# Editing an antibody against vitellogenin-1

The target was vitellogenin-1 (vit-1) from *Caenorhabditis elegans*.

Target sequence: SVCKVQKNQIRTFDDVLYNTPLTTCYSLIAKDCSEEPTFAVLSKKTEKNSEEMIIKVIRGEQEIVAQLQNEEIRVKVDGKKILSEDYSAHQIERLGESDIVIELPEGEVRFDGYTIKTQLPSYSRKNQLCGLCGNNDDESTNEFYTSDNTETKDIEEFHRSYLLKNEECE

Starting antibody variable domains: VH: EVQLVQSGAEVKKPGSSVKVSCKASGGTFSTYVISWVRQAPGQGLEWMGVIYPIFGKANYAQKFQGRVTITADESTSTAYMELSSLRSEDTAVYYCARGPNYRTTFDYWGQGTLVTVSS VL: NFMLTQPHSVSESPGKTVTISCTRSSGSIASDYVQWYQQRPGSAPTTVIYEDYQRPSGVPDRFSGSIDSSSNSASLTISGLKTEDEADYYCQSYDSSNHYWVFGGGTKLTVL

Co-folded model of the target and the binder:
Amino acid sequence: SVCKVQKNQIRTFDDVLYNTPLTTCYSLIAKDCSEEPTFAVLSKKTEKNSEEMIIKVIRGEQEIVAQLQNEEIRVKVDGKKILSEDYSAHQIERLGESDIVIELPEGEVRFDGYTIKTQLPSYSRKNQLCGLCGNNDDESTNEFYTSDNTETKDIEEFHRSYLLKNEECE
Amino acid sequence: EVQLVQSGAEVKKPGSSVKVSCKASGGTFSTYVISWVRQAPGQGLEWMGVIYPIFGKANYAQKFQGRVTITADESTSTAYMELSSLRSEDTAVYYCARGPNYRTTFDYWGQGTLVTVSS
Amino acid sequence: NFMLTQPHSVSESPGKTVTISCTRSSGSIASDYVQWYQQRPGSAPTTVIYEDYQRPSGVPDRFSGSIDSSSNSASLTISGLKTEDEADYYCQSYDSSNHYWVFGGGTKLTVL
Repeated sequence: SVCKVQKNQIRTFDDVLYNTPLTTCYSLIAKDCSEEPTFAVLSKKTEKNSEEMIIKVIRGEQEIVAQLQNEEIRVKVDGKKILSEDYSAHQIERLGESDIVIELPEGEVRFDGYTIKTQLPSYSRKNQLCGLCGNNDDESTNEFYTSDNTETKDIEEFHRSYLLKNEECE
Repeated sequence: EVQLVQSGAEVKKPGSSVKVSCKASGGTFSTYVISWVRQAPGQGLEWMGVIYPIFGKANYAQKFQGRVTITADESTSTAYMELSSLRSEDTAVYYCARGPNYRTTFDYWGQGTLVTVSS
Repeated sequence: NFMLTQPHSVSESPGKTVTISCTRSSGSIASDYVQWYQQRPGSAPTTVIYEDYQRPSGVPDRFSGSIDSSSNSASLTISGLKTEDEADYYCQSYDSSNHYWVFGGGTKLTVL
């Protein structure tokens, strides 16, 4: 299953397409919501009217932040900029100058500054995923569960429940 | 502005429990870790445990395992520490402290909450 | 778990230099970053050194941190001592194997 985020649209793990303009506040894209969580994927816009995103992947106690800078992907692991020759030591693969893959325990995240593709096995963590990418249950009709696990038909309510607002972003 | 504001002082009897709150502002709450550190009168700082709000997972110092529970509420940007089976030795100022999810330093501290355990 | 040991107290005159040590009991001091916190009486701690050598914004450059692998210790050095530097100082490190934060016992600095 693949969830794709680009151009203010999300195609969920269950192949549901909807519009959700990300903001300069982080939103929860996909998270392991099981009893033993292993990863979280978050993203925000670099600027209010930009299609360019910053991705944050939390993998255990490790944090990976990537964004496009000067047409090149810049990667920080635990706050420290790393060079492409060190990517493999952090389970990151460079596919091109602006295109990377970050390994997850049972999948991967591909990112190029404008598109986020989160890929997980279709049988993995069914009904134990949460976020804007949905719950990966092979059901397109029950995709919109808020962060408190309440079903909604309101896309705005769904989006707001995964928005991590604070005083410094909009 | 980053602020960690803790609940007020408490007086407790031995055998009871106390729950101290820590409301955070500034930055994205879930992307930080919140630790609890206590300081008995005239003594040093003692780490009690940490919560990772993004996952709702806590880790505790061995000394407090079984007596302390640390939780977080994303919707209110508030962390809580509950210490049970209180003894007079638990009289201390209890601090919350914040750091980035990946960093082992604390960049901001709450004002402290005095908990007095006496009969 | 390892312990961090600091002298109980140090004193020095204004304008002079003081060094506070922080010795790690097992494993290498270089394996995990060391932080230093200042705590004035009646106040919460504040960070004066993080990640061995780094100063947060607003901390004067007369505060410096160092690591000595041969003695398995970290040090906080304060030059040009001022009376406002009178405080308790704590080192702190991280046990990456157990995911614990470890504090030193603290050092009372008196400026006379």

All structures and binding effects here are computed predictions that only experiments could confirm.

## The first and second heavy-chain loops

Design 1 changed heavy threonine 31 to isoleucine and heavy tyrosine 52 to arginine, numbering sequentially along each chain. The starting antibody could not be placed reliably on the target, so its contacts were unknown. The pair outperformed it in silico and became the reference, the running best on which edits were made. Heavy Ile31 lay against target Tyr26, and heavy Arg52 against target Ile58. Either contact might have helped settle the antibody.

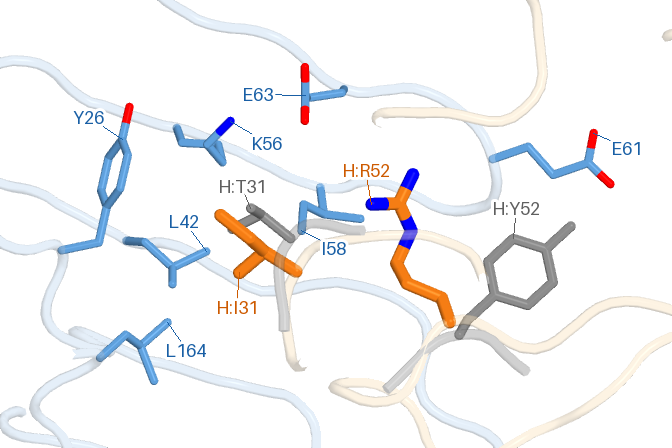
Heavy threonine 31 to isoleucine and tyrosine 52 to arginine, with old side chains gray, new ones orange, and target residues, including Tyr26 and Ile58, blue. In every panel, a dashed line is a polar contact in that particular model; the discussion ignores those that don't recur across predictions.

Design 2 changed heavy phenylalanine 55 to tyrosine. The original ring nestled among target Pro37, Thr38, Phe39, Ile58 and Gly60. The edit was predicted to be severely damaging and was dropped. No reliable binding arrangement remained, perhaps because this largely nonpolar patch could not accommodate an added hydroxyl.

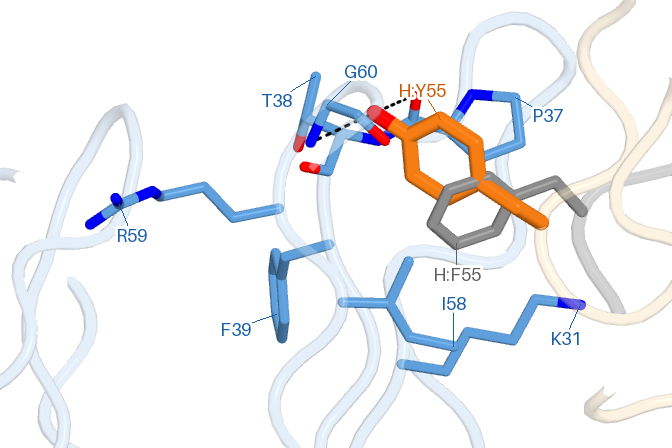
Heavy phenylalanine 55 to tyrosine, beside target Pro37, Phe39 and Ile58.

Design 3 returned heavy isoleucine 31, which touched target Tyr26, to threonine. This was expected to help and was kept. Heavy Thr31 met target Leu42 and Lys56, hydrogen-bonding to the lysine, which suggested a use for its hydroxyl. Nearby heavy-chain backbone gained hydrogen bonds to target Asn166 and Glu167, although some packing on target Asp78 and Glu61 disappeared. Heavy Arg52 was now the only difference from the start, so it alone sufficed for the predicted gain so far.

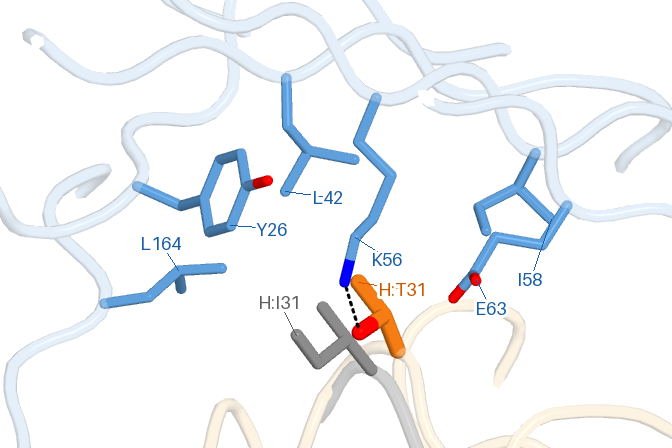
Heavy isoleucine 31 to threonine, near target Tyr26, Leu42 and Lys56.

Design 4 changed heavy isoleucine 54 to leucine. The isoleucine touched target Leu42 and hydrogen-bonded through its backbone to target Lys31. The edit was predicted to be tolerated, without benefit, so the reference stood. Leucine kept the bond and shifted its packing to Lys31, apparently an even exchange between similar side chains.

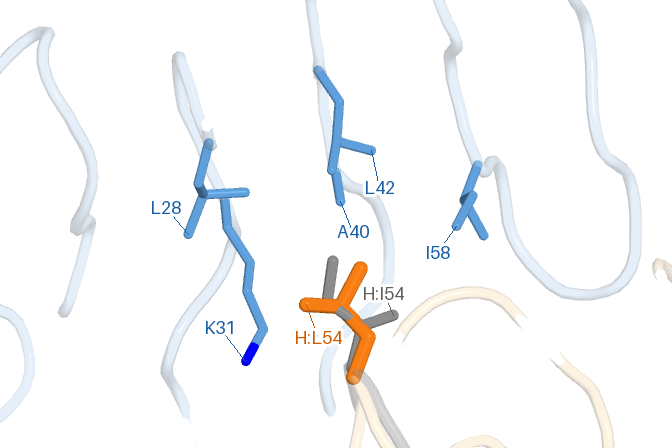
Heavy isoleucine 54 to leucine, near target Lys31 and Leu42.

## The loops around target Ile58 and Glu61

Design 5 changed heavy arginine 52 to isoleucine and heavy threonine 105 to tyrosine. The arginine rested on target Ile58 and hydrogen-bonded to the backbone of target Glu61, while the threonine had no persistent contact. The pair underperformed badly in silico and was discarded. The antibody no longer had a dependable placement, which could have reflected the lost arginine, the bulky new ring or both.

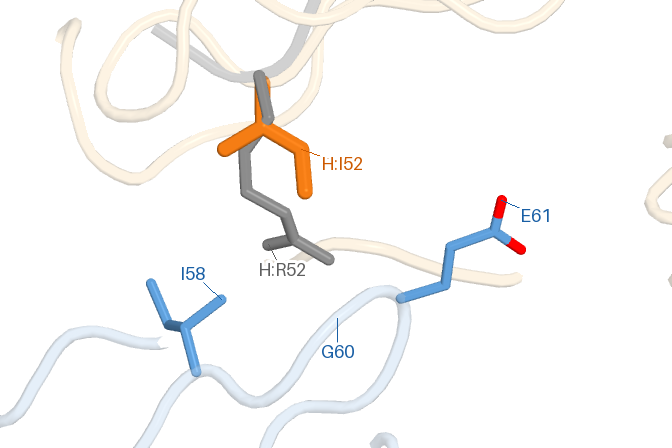
Heavy arginine 52 to isoleucine, beside target Ile58, Gly60 and Glu61.

Design 6 changed heavy threonine 31 to glutamine and light histidine 99 to tyrosine. The old residues hydrogen-bonded to target Lys56 and Glu61, respectively. By the model, this design was far less likely to bind, and neither edit was kept. Its position on the target became uncertain. Larger side chains may have disrupted those bonds, but neither edit could be blamed individually.

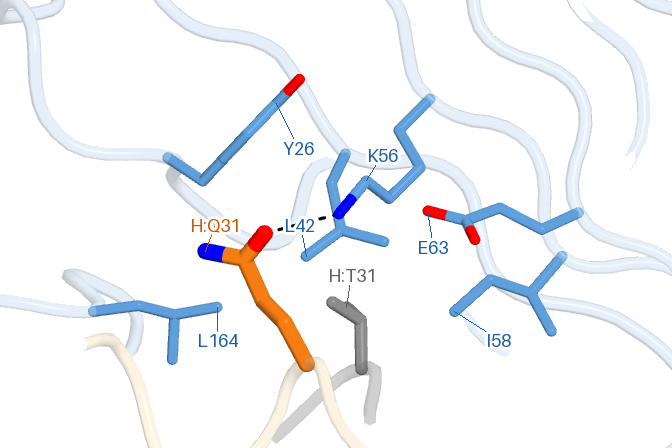
Heavy threonine 31 to glutamine, near target Leu42 and Lys56.

Design 7 changed heavy arginine 52 to isoleucine and heavy threonine 105 to alanine. As before, only the arginine engaged the target, at Ile58 and Glu61. The pair was predicted to be slightly advantageous and became the reference. Neither new residue made lasting contact, but heavy Lys57, heavy Arg103 and light His99 gained packing against target Glu36, Asp78 and Glu61, respectively. Design 5 differed only at heavy position 105, which implicated its tyrosine, probably through bulk.

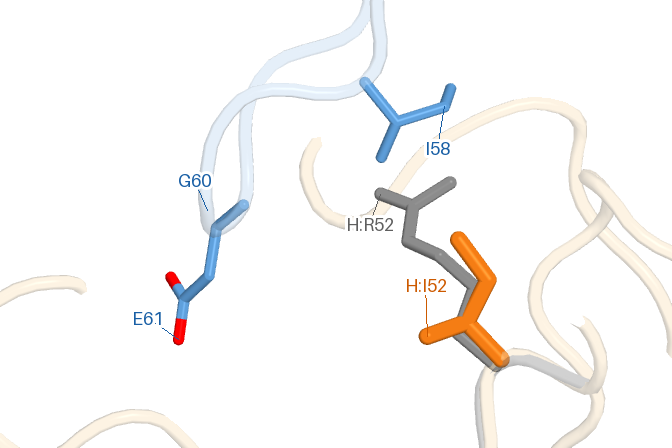
Heavy arginine 52 to isoleucine, with target Ile58 and Glu61.

## The third heavy-chain loop and its neighbours

Design 8 changed heavy isoleucine 52 to arginine, glycine 99 to serine and proline 100 to arginine. Of the old residues, only the proline reached the target, grazing Glu63. The combination was expected to hurt and was set aside. Heavy Arg52 regained target Ile58, and heavy Arg100 formed a salt bridge with target Glu63 while touching Asp78 and Gly79. However, the packing gained in design 7 vanished. Proline's rigidity may have mattered more than an attractive charge pair.

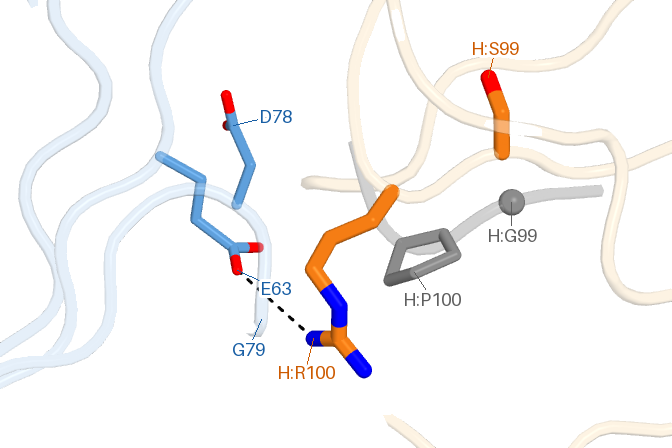
Heavy proline 100 to arginine and glycine 99 to serine, near target Glu63, Asp78 and Gly79.

Design 9 changed heavy serine 30 to isoleucine and heavy threonine 104 to arginine. The serine sat against target Leu164, and the threonine brushed target Asp78. The pair was predicted to be highly damaging and was rejected. No trustworthy complex emerged. Although isoleucine might suit leucine and arginine might suit aspartate, either larger residue could have crowded the interface.

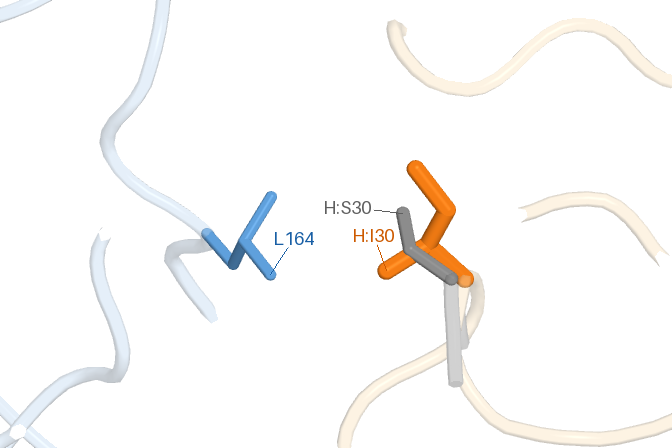
Heavy serine 30 to isoleucine, beside target Leu164.

Design 10 changed heavy isoleucine 52 to arginine and heavy glycine 99 to serine, where neither old residue consistently touched the target. It outperformed the reference in silico and replaced it. Heavy Arg52 again met target Ile58, while heavy Ser99 found no steady partner, and their contributions could not be separated. Design 8 differed only by heavy proline 100 to arginine, marking that edit as its liability.

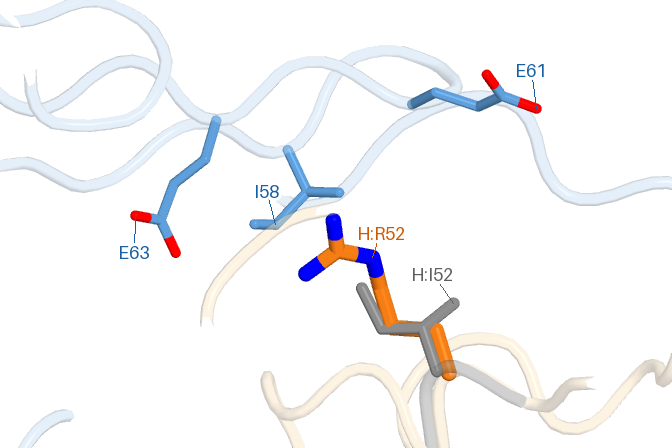
Heavy isoleucine 52 to arginine, near target Ile58, Glu61 and Glu63.

## The edge near target Asn166

Design 11 changed heavy glycine 27 to glutamate. The glycine's backbone hydrogen-bonded to target Asn166. The edit was predicted to be neutral and was not retained. Glutamate only skimmed Asn166, while heavy Asn101 gained a hydrogen bond and heavy Arg103 a salt bridge to target Asp78. Gains and losses plausibly cancelled.

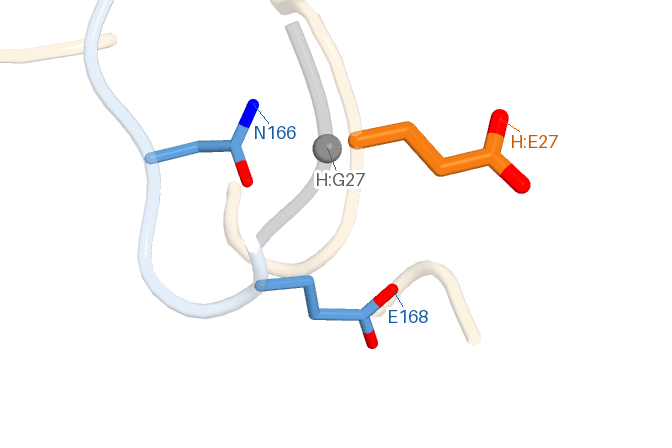
Heavy glycine 27 to glutamate, near target Asn166 and Glu168.

Design 12 changed heavy threonine 28 to tyrosine, heavy alanine 105 to proline and light serine 96 to tyrosine. Only the threonine had a regular partner, target Leu164. The design was more likely to bind, by the model, and all three edits were carried forward. Heavy Tyr28 spread across target Tyr26, Leu164 and Asn166, hydrogen-bonding to Asn166 and the Tyr26 backbone. Light Tyr96 scarcely reached target Glu61, and heavy Pro105 had no stable contact. The mix of ring packing and polar bonding made heavy Tyr28 a plausible contributor, though no design isolated it.

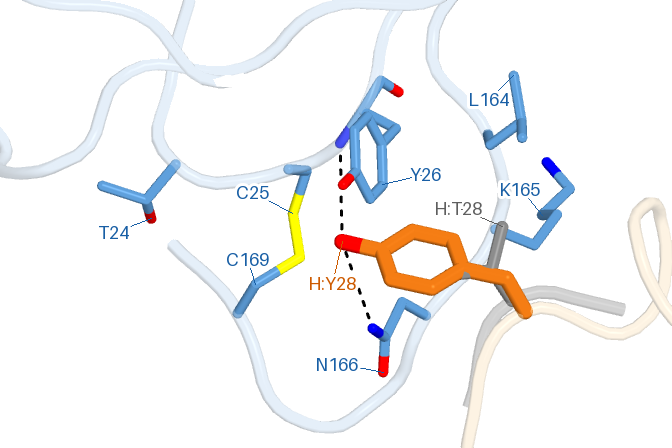
Heavy threonine 28 to tyrosine, among target Tyr26, Leu164 and Asn166.

## The light-chain loops

Design 13 changed light glutamine 54, which had no sustained target contact, to glutamate. The edit was predicted to be tolerated but left the reference in place. Glutamate also lacked a partner, so its charge was probably too distant to matter.

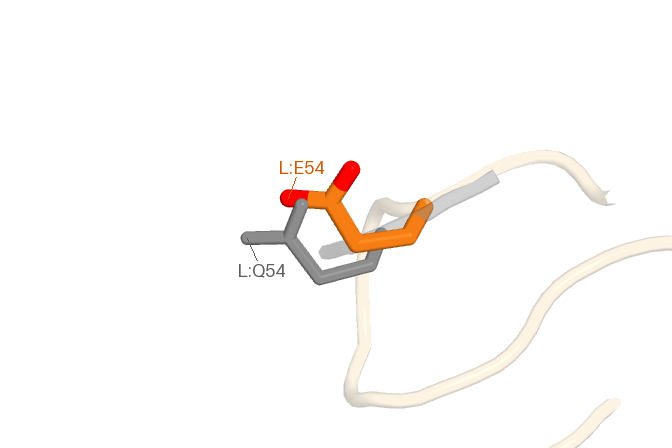
Light glutamine 54 to glutamate, with no target residue close enough to draw.

Design 14 changed light tyrosine 100, likewise without a steady target partner, to glycine. This was expected to help slightly and was kept. Glycine gained no contact, so the contacts did not explain the improvement.

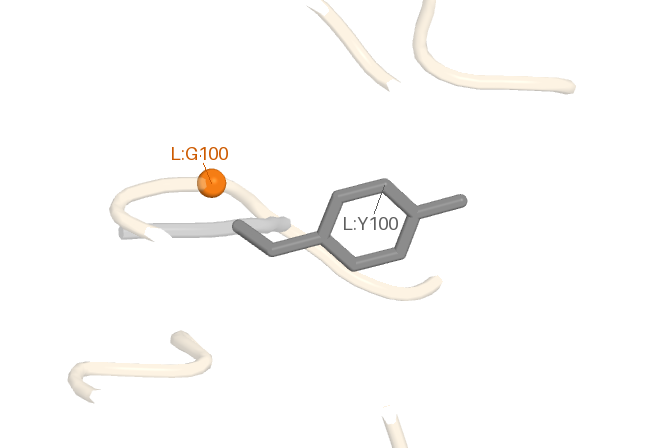
Light tyrosine 100 to glycine, with no target residue near enough to show.

## The whole interface

Design 14 was the best overall, far outperforming the start in silico with a confidently predicted interface. It differed from the start by heavy Tyr28, Arg52, Ser99 and Pro105, and light Tyr96 and Gly100.

Final sequences: VH: EVQLVQSGAEVKKPGSSVKVSCKASGGYFSTYVISWVRQAPGQGLEWMGVIRPIFGKANYAQKFQGRVTITADESTSTAYMELSSLRSEDTAVYYCARSPNYRTPFDYWGQGTLVTVSS VL: NFMLTQPHSVSESPGKTVTISCTRSSGSIASDYVQWYQQRPGSAPTTVIYEDYQRPSGVPDRFSGSIDSSSNSASLTISGLKTEDEADYYCQSYDYSNHGWVFGGGTKLTVL

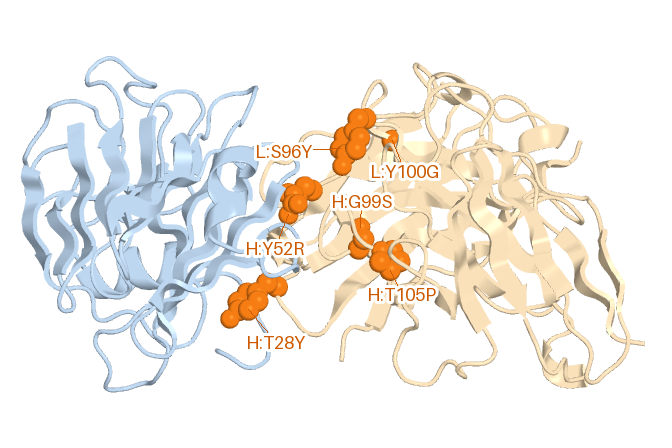
The final complex, with the target pale blue, the antibody pale orange, and side chains that differ from the start as orange spheres.

The predictions favored a largely nonpolar centre. Heavy Phe55 lay against target Pro37, Phe39 and Ile58, with isoleucine or leucine beside it at heavy position 54. Small heavy Thr31 and long heavy Arg52 also met Ile58. At the edge, the favored design placed aromatic, hydrogen-bonding heavy Tyr28 and small heavy Ser30 against target Leu164.

Around this centre, the predictions favored polar or oppositely charged partners. Heavy Lys57 paired with target Glu36, and light Glu51 with target Lys80. Light Tyr94 and His99 hydrogen-bonded to target Glu61, which heavy Tyr102 also touched, and heavy Asn101 met target Asp78. Most of these positions were never varied.

The predictions disfavored tyrosine at heavy positions 55 and 105, and arginine in place of heavy Pro100 despite its salt bridge. They also argued against heavy Gln31 with light Tyr99, and heavy Ile30 with heavy Arg104, although these larger side chains were tested only in pairs.